Designing a minibinder against an archaeal RNA 2',3'-cyclic phosphodiesterase

A phenylalanine on one of the target's strands offered an oily surface in a site otherwise rich in charged and polar side chains. The target was an archaeal RNA 2',3'-cyclic phosphodiesterase, and the binder a helical protein of 65 residues. All structures and outcomes here were computed, and none was checked by experiment.

Target sequence: MRLFIAIDCSSEKEYFRRLQRSLPPGGVRLADDFHITLKFLGEVMPLKAKKVEEMLRSVKFSPFSFSLSSVGFFPDGKNPRVVWVGVEPKQDIVGLQKRIEGSLRSLFEREKRFEPHVTLARIKGGKSIVMGEVAKAMIEKKMIGVSEFRLVKSTLTPKGPVYEPILSVSAQPG

Starting binder: MSKFDEFRAELERFIRENGPKSSSDLAEIREEADRLLRLQGIYDDLAEIGDDIYDEVLEKYGIRS

That phenylalanine was the target's Phe74. Each candidate was made from, and compared with, the parent sequence, meaning the best design up to that point.

1. G41H replaced a glycine in the loop after the binder's second helix, where it only grazed target Glu111 and Arg113. The candidate was a poorer predicted binder. It could not be placed reliably on the target, perhaps because this loop needed glycine's small size or backbone freedom.

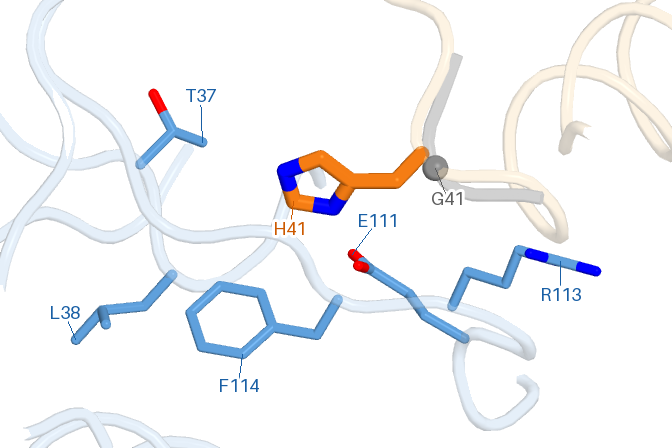
G41H near target Glu111, Arg113 and Phe114, with the old side chain gray, the new one orange and target residues blue. These views use one predicted model apiece and draw its polar contacts as dashes; the text goes by what most predictions agree on, which may be fewer bonds.

2. L39K, Q40T and I49M came together. In the binder's second helix, Leu39 had rested on target Lys112 and shared a backbone hydrogen bond with it, while Gln40 brushed Lys112 and Arg113. Ile49, in the third helix, had lain against target Phe74, Pro75 and Arg81. The modelled interaction got much weaker, leaving no trustworthy pose. A new lysine beside the target's Lys112 may have been repelled, but no single edit could be blamed.

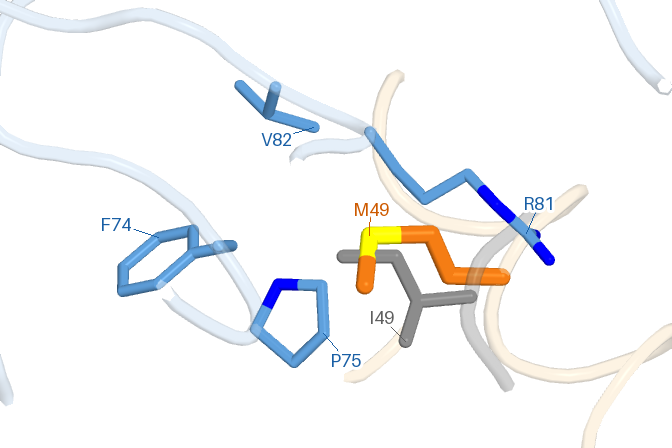
I49M beside target Phe74, Pro75, Arg81 and Val82.

3. L46D changed a binder loop leucine that sat on target Phe74 and Val82. The calculation strongly disfavored it and found no dependable arrangement. Burying a carboxylate against nonpolar groups costs it its water, which probably explained the loss.

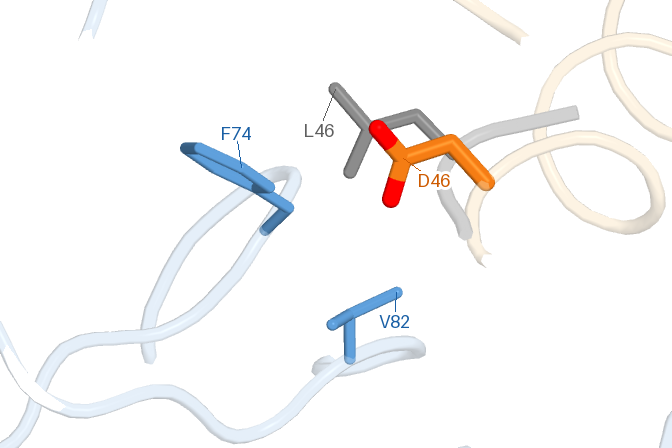
L46D with target Phe74 and Val82.

4. L46M altered the same leucine on target Phe74 and Val82. This candidate ranked higher in the prediction and became the parent sequence. Met46 kept only the Phe74 contact, while the binder's Asp45 picked up Val82 and its Glu48 lost a salt bridge to target Arg29. A flexible, nonpolar chain may have let the loop settle, though the contacts did not clearly explain the gain.

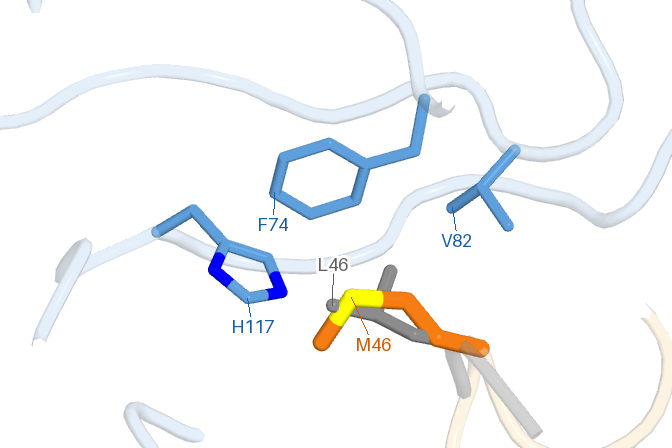
L46M with target Phe74, Val82 and His117.

5. S2E, K3H and D45W were combined. Near the binder's N-terminus, Ser2 had skimmed target Arg113, and Lys3 had leaned on Arg113 and formed a salt bridge with Glu115. The loop's Asp45 had touched target Val82 and hydrogen-bonded to His117 and Thr119. The candidate was a far poorer predicted binder, with no reliable placement. A bulky tryptophan in that polar niche was a plausible cause, although the edits were not separated.

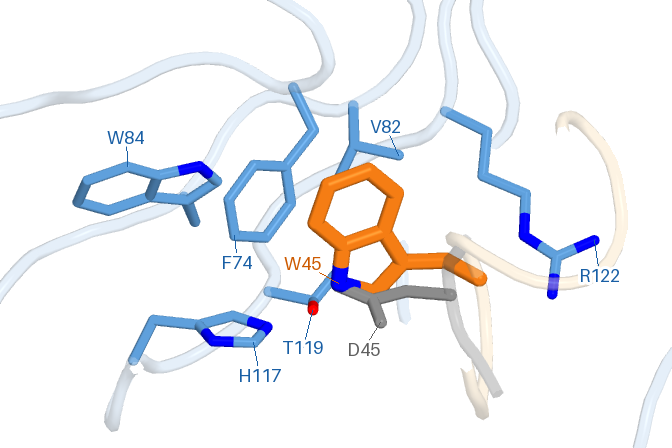
D45W, laid onto the earlier design's pose, among target Val82, His117, Thr119 and Arg122.

6. M46E replaced the binder methionine lying on target Phe74. It scored far below the parent sequence in the calculation. No credible pose emerged. With both aspartate and glutamate faring badly here, negative charge seemed a likelier problem than side-chain length.

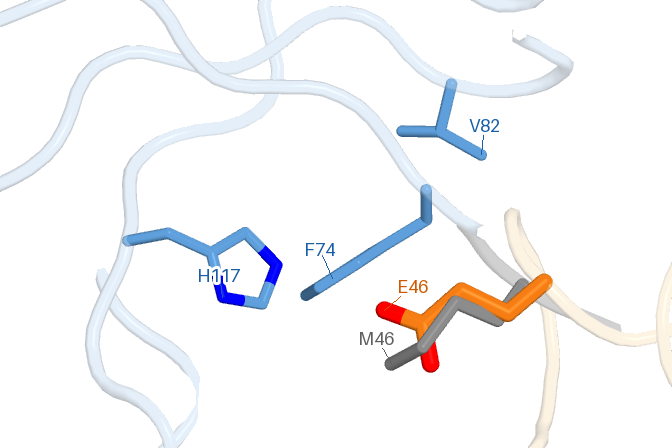
M46E near target Phe74, Val82 and His117.

7. E10D shortened a glutamate in the binder's first helix that had no lasting contact with the target. The modelled interaction was essentially unchanged, and the edit was not kept. Asp10 also stayed clear, so little was probably at stake.

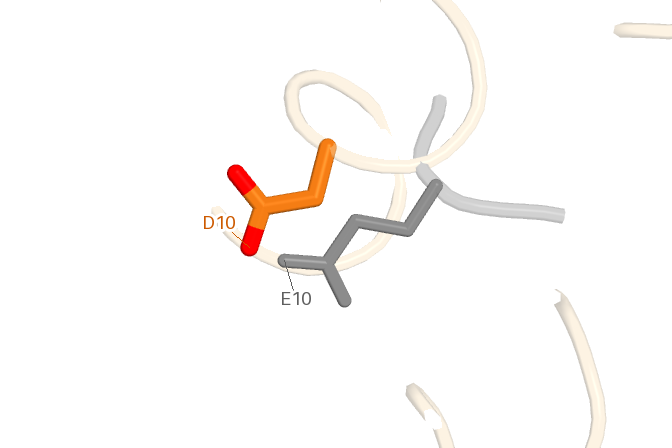
E10D, with no target residue close enough to be drawn.

8. R38E reversed a charge in the binder's second helix, where Arg38 lightly touched target Phe40, Leu41 and Glu111. The prediction ranked it level with the parent sequence, which stayed in place. Glu38 only brushed target Glu109 and Glu111, and the binder's Arg35 lost its salt bridge to Glu109. This edge apparently contributed little at that stage.

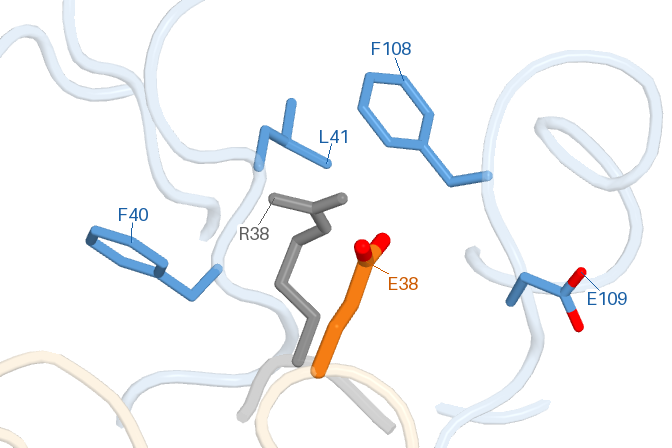
R38E near target Phe40, Leu41 and Glu109.

9. Y43N removed a binder loop tyrosine that lay against target Thr37, Phe40 and Glu111 and hydrogen-bonded to the last of these. The modelled interaction got weaker. Asn43 reached only Thr37. The binder's Met1 and Lys3 lost their bonds to target Arg113 and Glu115, while target Arg2 gained a salt bridge from binder Asp51 but also a like-charged neighbor in binder Arg30. The small, neutral amide seemingly did not make up for the lost contacts.

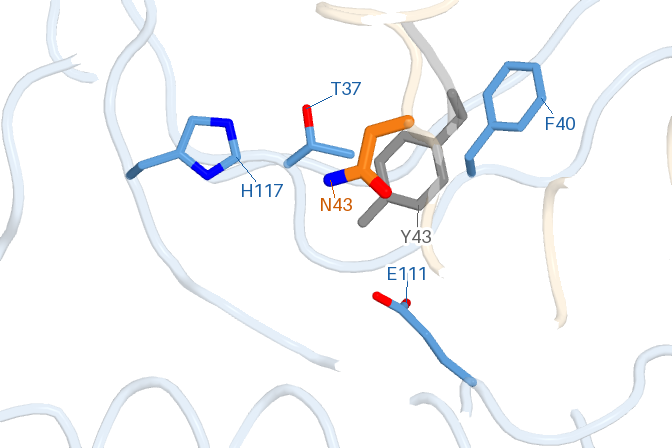
Y43N with target Thr37, Phe40 and Glu111.

10. M1Q, F4V and G41Y were made at once. The binder's Met1 had formed a backbone hydrogen bond to target Arg113, its Phe4 had covered target Phe74 and Pro75, and its Gly41 had grazed target Glu111 and Arg113. The candidate ranked far lower as a predicted binder and had no convincing pose. A large residue at 41 was suspect, given G41H, but shrinking Phe4 could also have hurt.

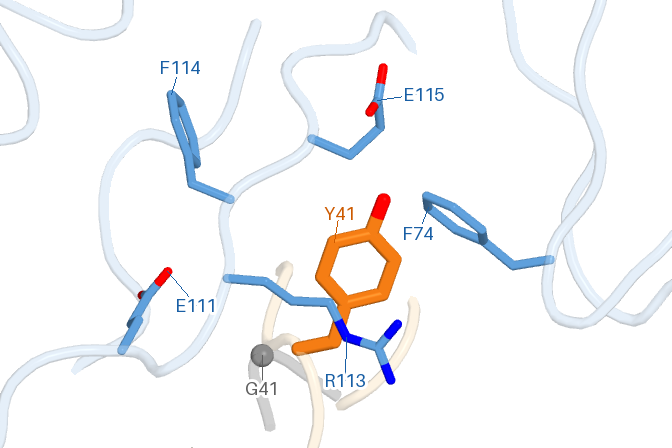
G41Y near target Glu111, Arg113, Phe114 and Glu115.

11. Q40Y changed the glutamine in the binder's second helix that just reached target Lys112 and Arg113. The calculation favored it, and it was carried forward. Tyr40 rested on both residues, although the binder's Glu6 lost its salt bridge to Lys112. An aromatic face suits the long, positively tipped chains of lysine and arginine, which probably accounted for the gain.

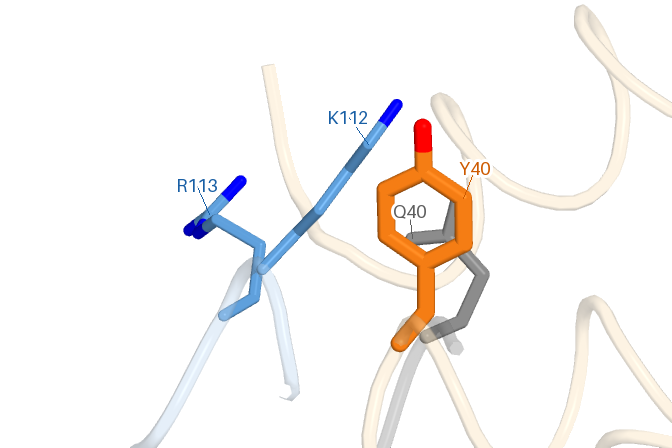
Q40Y with target Lys112 and Arg113.

12. K3R, Y43D and I49L came as a set. The binder's Lys3 had touched target Arg113 and paired with Glu115, its Tyr43 had lain on target Phe40 and Glu111, and its Ile49 on target Phe74, Pro75 and Arg81. The modelled interaction got much stronger, and all three edits entered the parent sequence. Arg3 kept the salt bridge and reached Phe74, Asp43 hydrogen-bonded to target Thr37 while touching Phe40, and Leu49 held Pro75 and Arg81. The binder's Arg38 settled onto target Phe40 and Leu41, and its Asp44 bonded to target Ser154. Some contacts went, including binder Tyr40 with Arg113 and binder Asp45 with target His117. Unlike asparagine, aspartate at 43 added negative charge, which may have suited this arginine-rich site, but the credit belonged to the set.

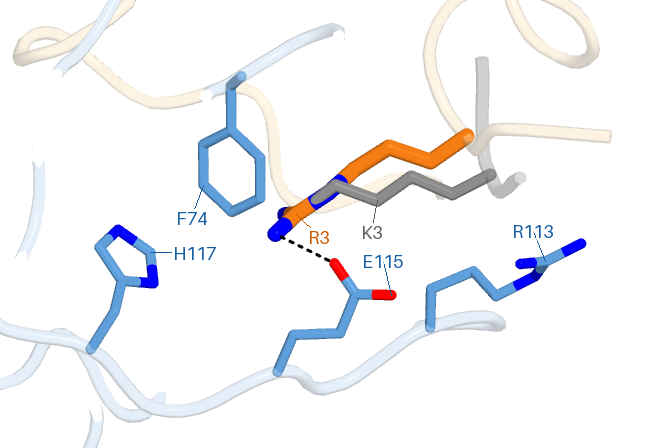
K3R with target Phe74, Arg113 and Glu115.

13. L49Y enlarged the third-helix leucine that met target Pro75 and Arg81. The result was a poorer predicted binder. Tyr49 kept both partners, while the binder's Met46 gained target Val82 and its Arg3 slipped off target Arg113. The larger ring may have nudged the binder out of position.

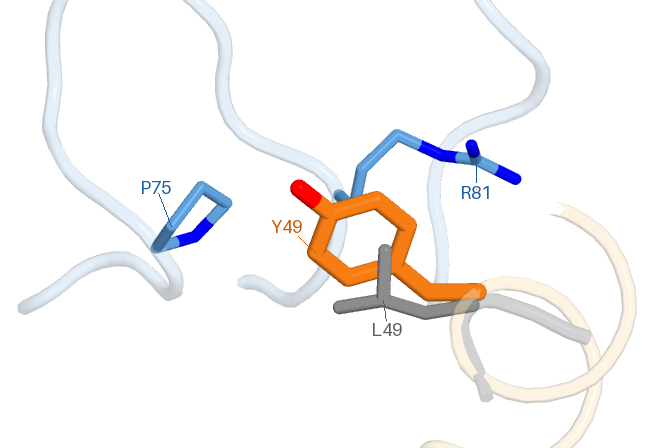
L49Y with target Pro75 and Arg81.

14. L49I, G50M and R64K were tried together. The binder's Leu49 had sat on target Pro75 and Arg81, whereas its neighbor Gly50 and the C-terminal Arg64 had no persistent contacts. The calculation disfavored the candidate. Ile49 traded Pro75 for Phe74, and Met50 and Lys64 stayed off the target. The binder's Arg38, Asp44 and Asp45 lost contacts with target Phe40, Leu156 and Tyr163, respectively. Isoleucine's branching may have shifted the fit, though the other edits could have acted through the fold.

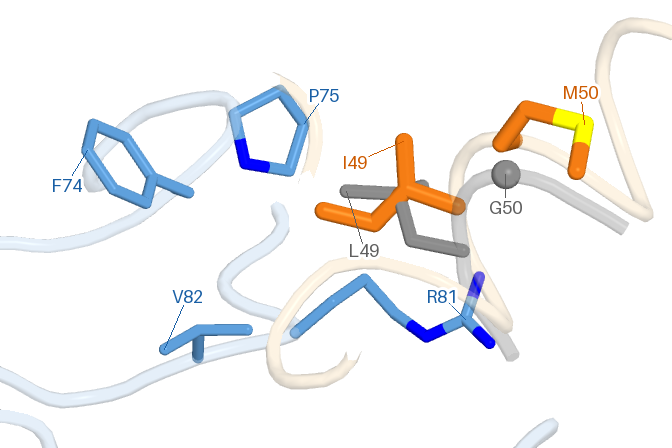
L49I and G50M near target Phe74, Pro75, Arg81 and Val82.

15. F4Y added a hydroxyl to the first-helix ring that covered target Phe74 and Pro75. In the prediction it scored below the parent sequence. Tyr4 had the same partners, so the contacts offered no explanation; possibly the hydroxyl was poorly accommodated in nonpolar surroundings.

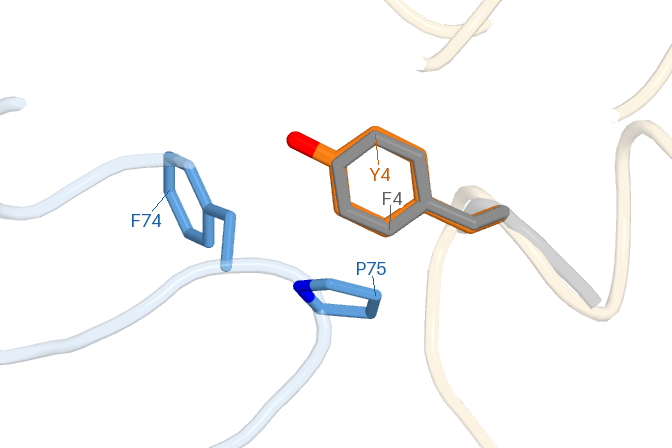
F4Y with target Phe74 and Pro75.

16. R3N replaced the binder arginine that touched target Phe74 and Arg113 and paired with Glu115. Predicted binding held about steady, and arginine was retained. Asn3 lost the salt bridge but hydrogen-bonded to Arg113, including its backbone, while the binder's Met46 gained target Val82. One set of polar contacts apparently stood in for another.

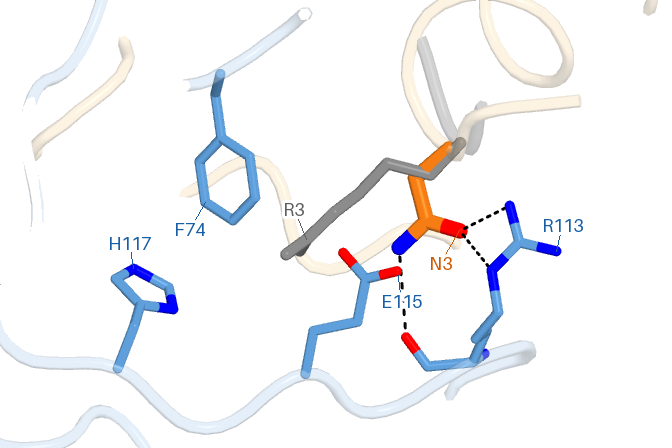
R3N with target Phe74, Arg113 and Glu115.

17. M46L restored leucine where the binder's methionine rested on target Phe74. The calculation ranked the two about equally, so methionine stayed. Leu46 touched both Phe74 and Val82. Methionine's earlier advantage thus seemed to depend on the surrounding sequence.

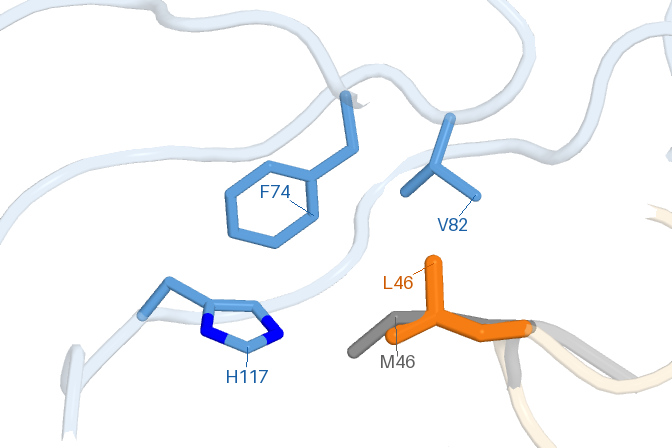
M46L with target Phe74, Val82 and His117.

The best design was candidate 12, carrying K3R, Q40Y, Y43D, L46M and I49L. It ranked far above the start as a predicted binder, with a confidently modelled interface.

Final binder: MSRFDEFRAELERFIRENGPKSSSDLAEIREEADRLLRLYGIDDDMAELGDDIYDEVLEKYGIRS

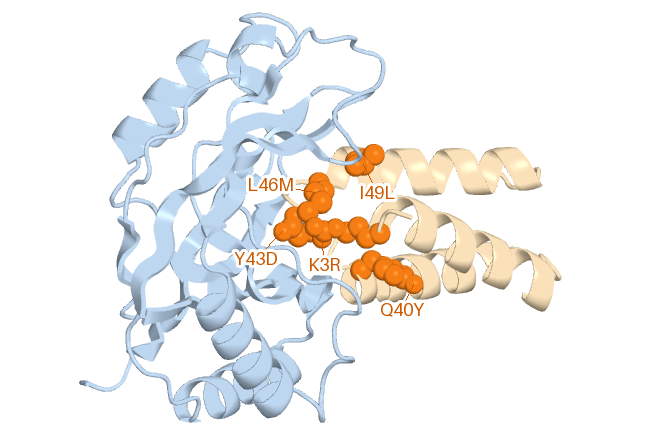
The whole final complex, with the target pale blue, the binder pale orange and the side chains that differ from the start as orange spheres.

The predictions favored nonpolar cover for the target's Phe74 and Pro75: phenylalanine at binder position 4, methionine or leucine at 46, and leucine at 49. They also favored tyrosine at binder position 40, against target Lys112. Position 3 accepted either arginine, pairing with target Glu115, or asparagine, bonding to target Arg113.

In the best model, the binder's acidic residues served the polar part of the site. Asp43 bonded to target Thr37, Asp44 to Arg2 and Ser154, and Asp45 to Thr119, Arg122 and Tyr163, while Glu48 and Asp52 paired with target Arg29 and Arg81. None of these was tested by a lone edit. The calculations argued most strongly against an acid at binder position 46. They also disfavored histidine in place of Gly41, asparagine in place of the original Tyr43, and tyrosine at 4 or 49.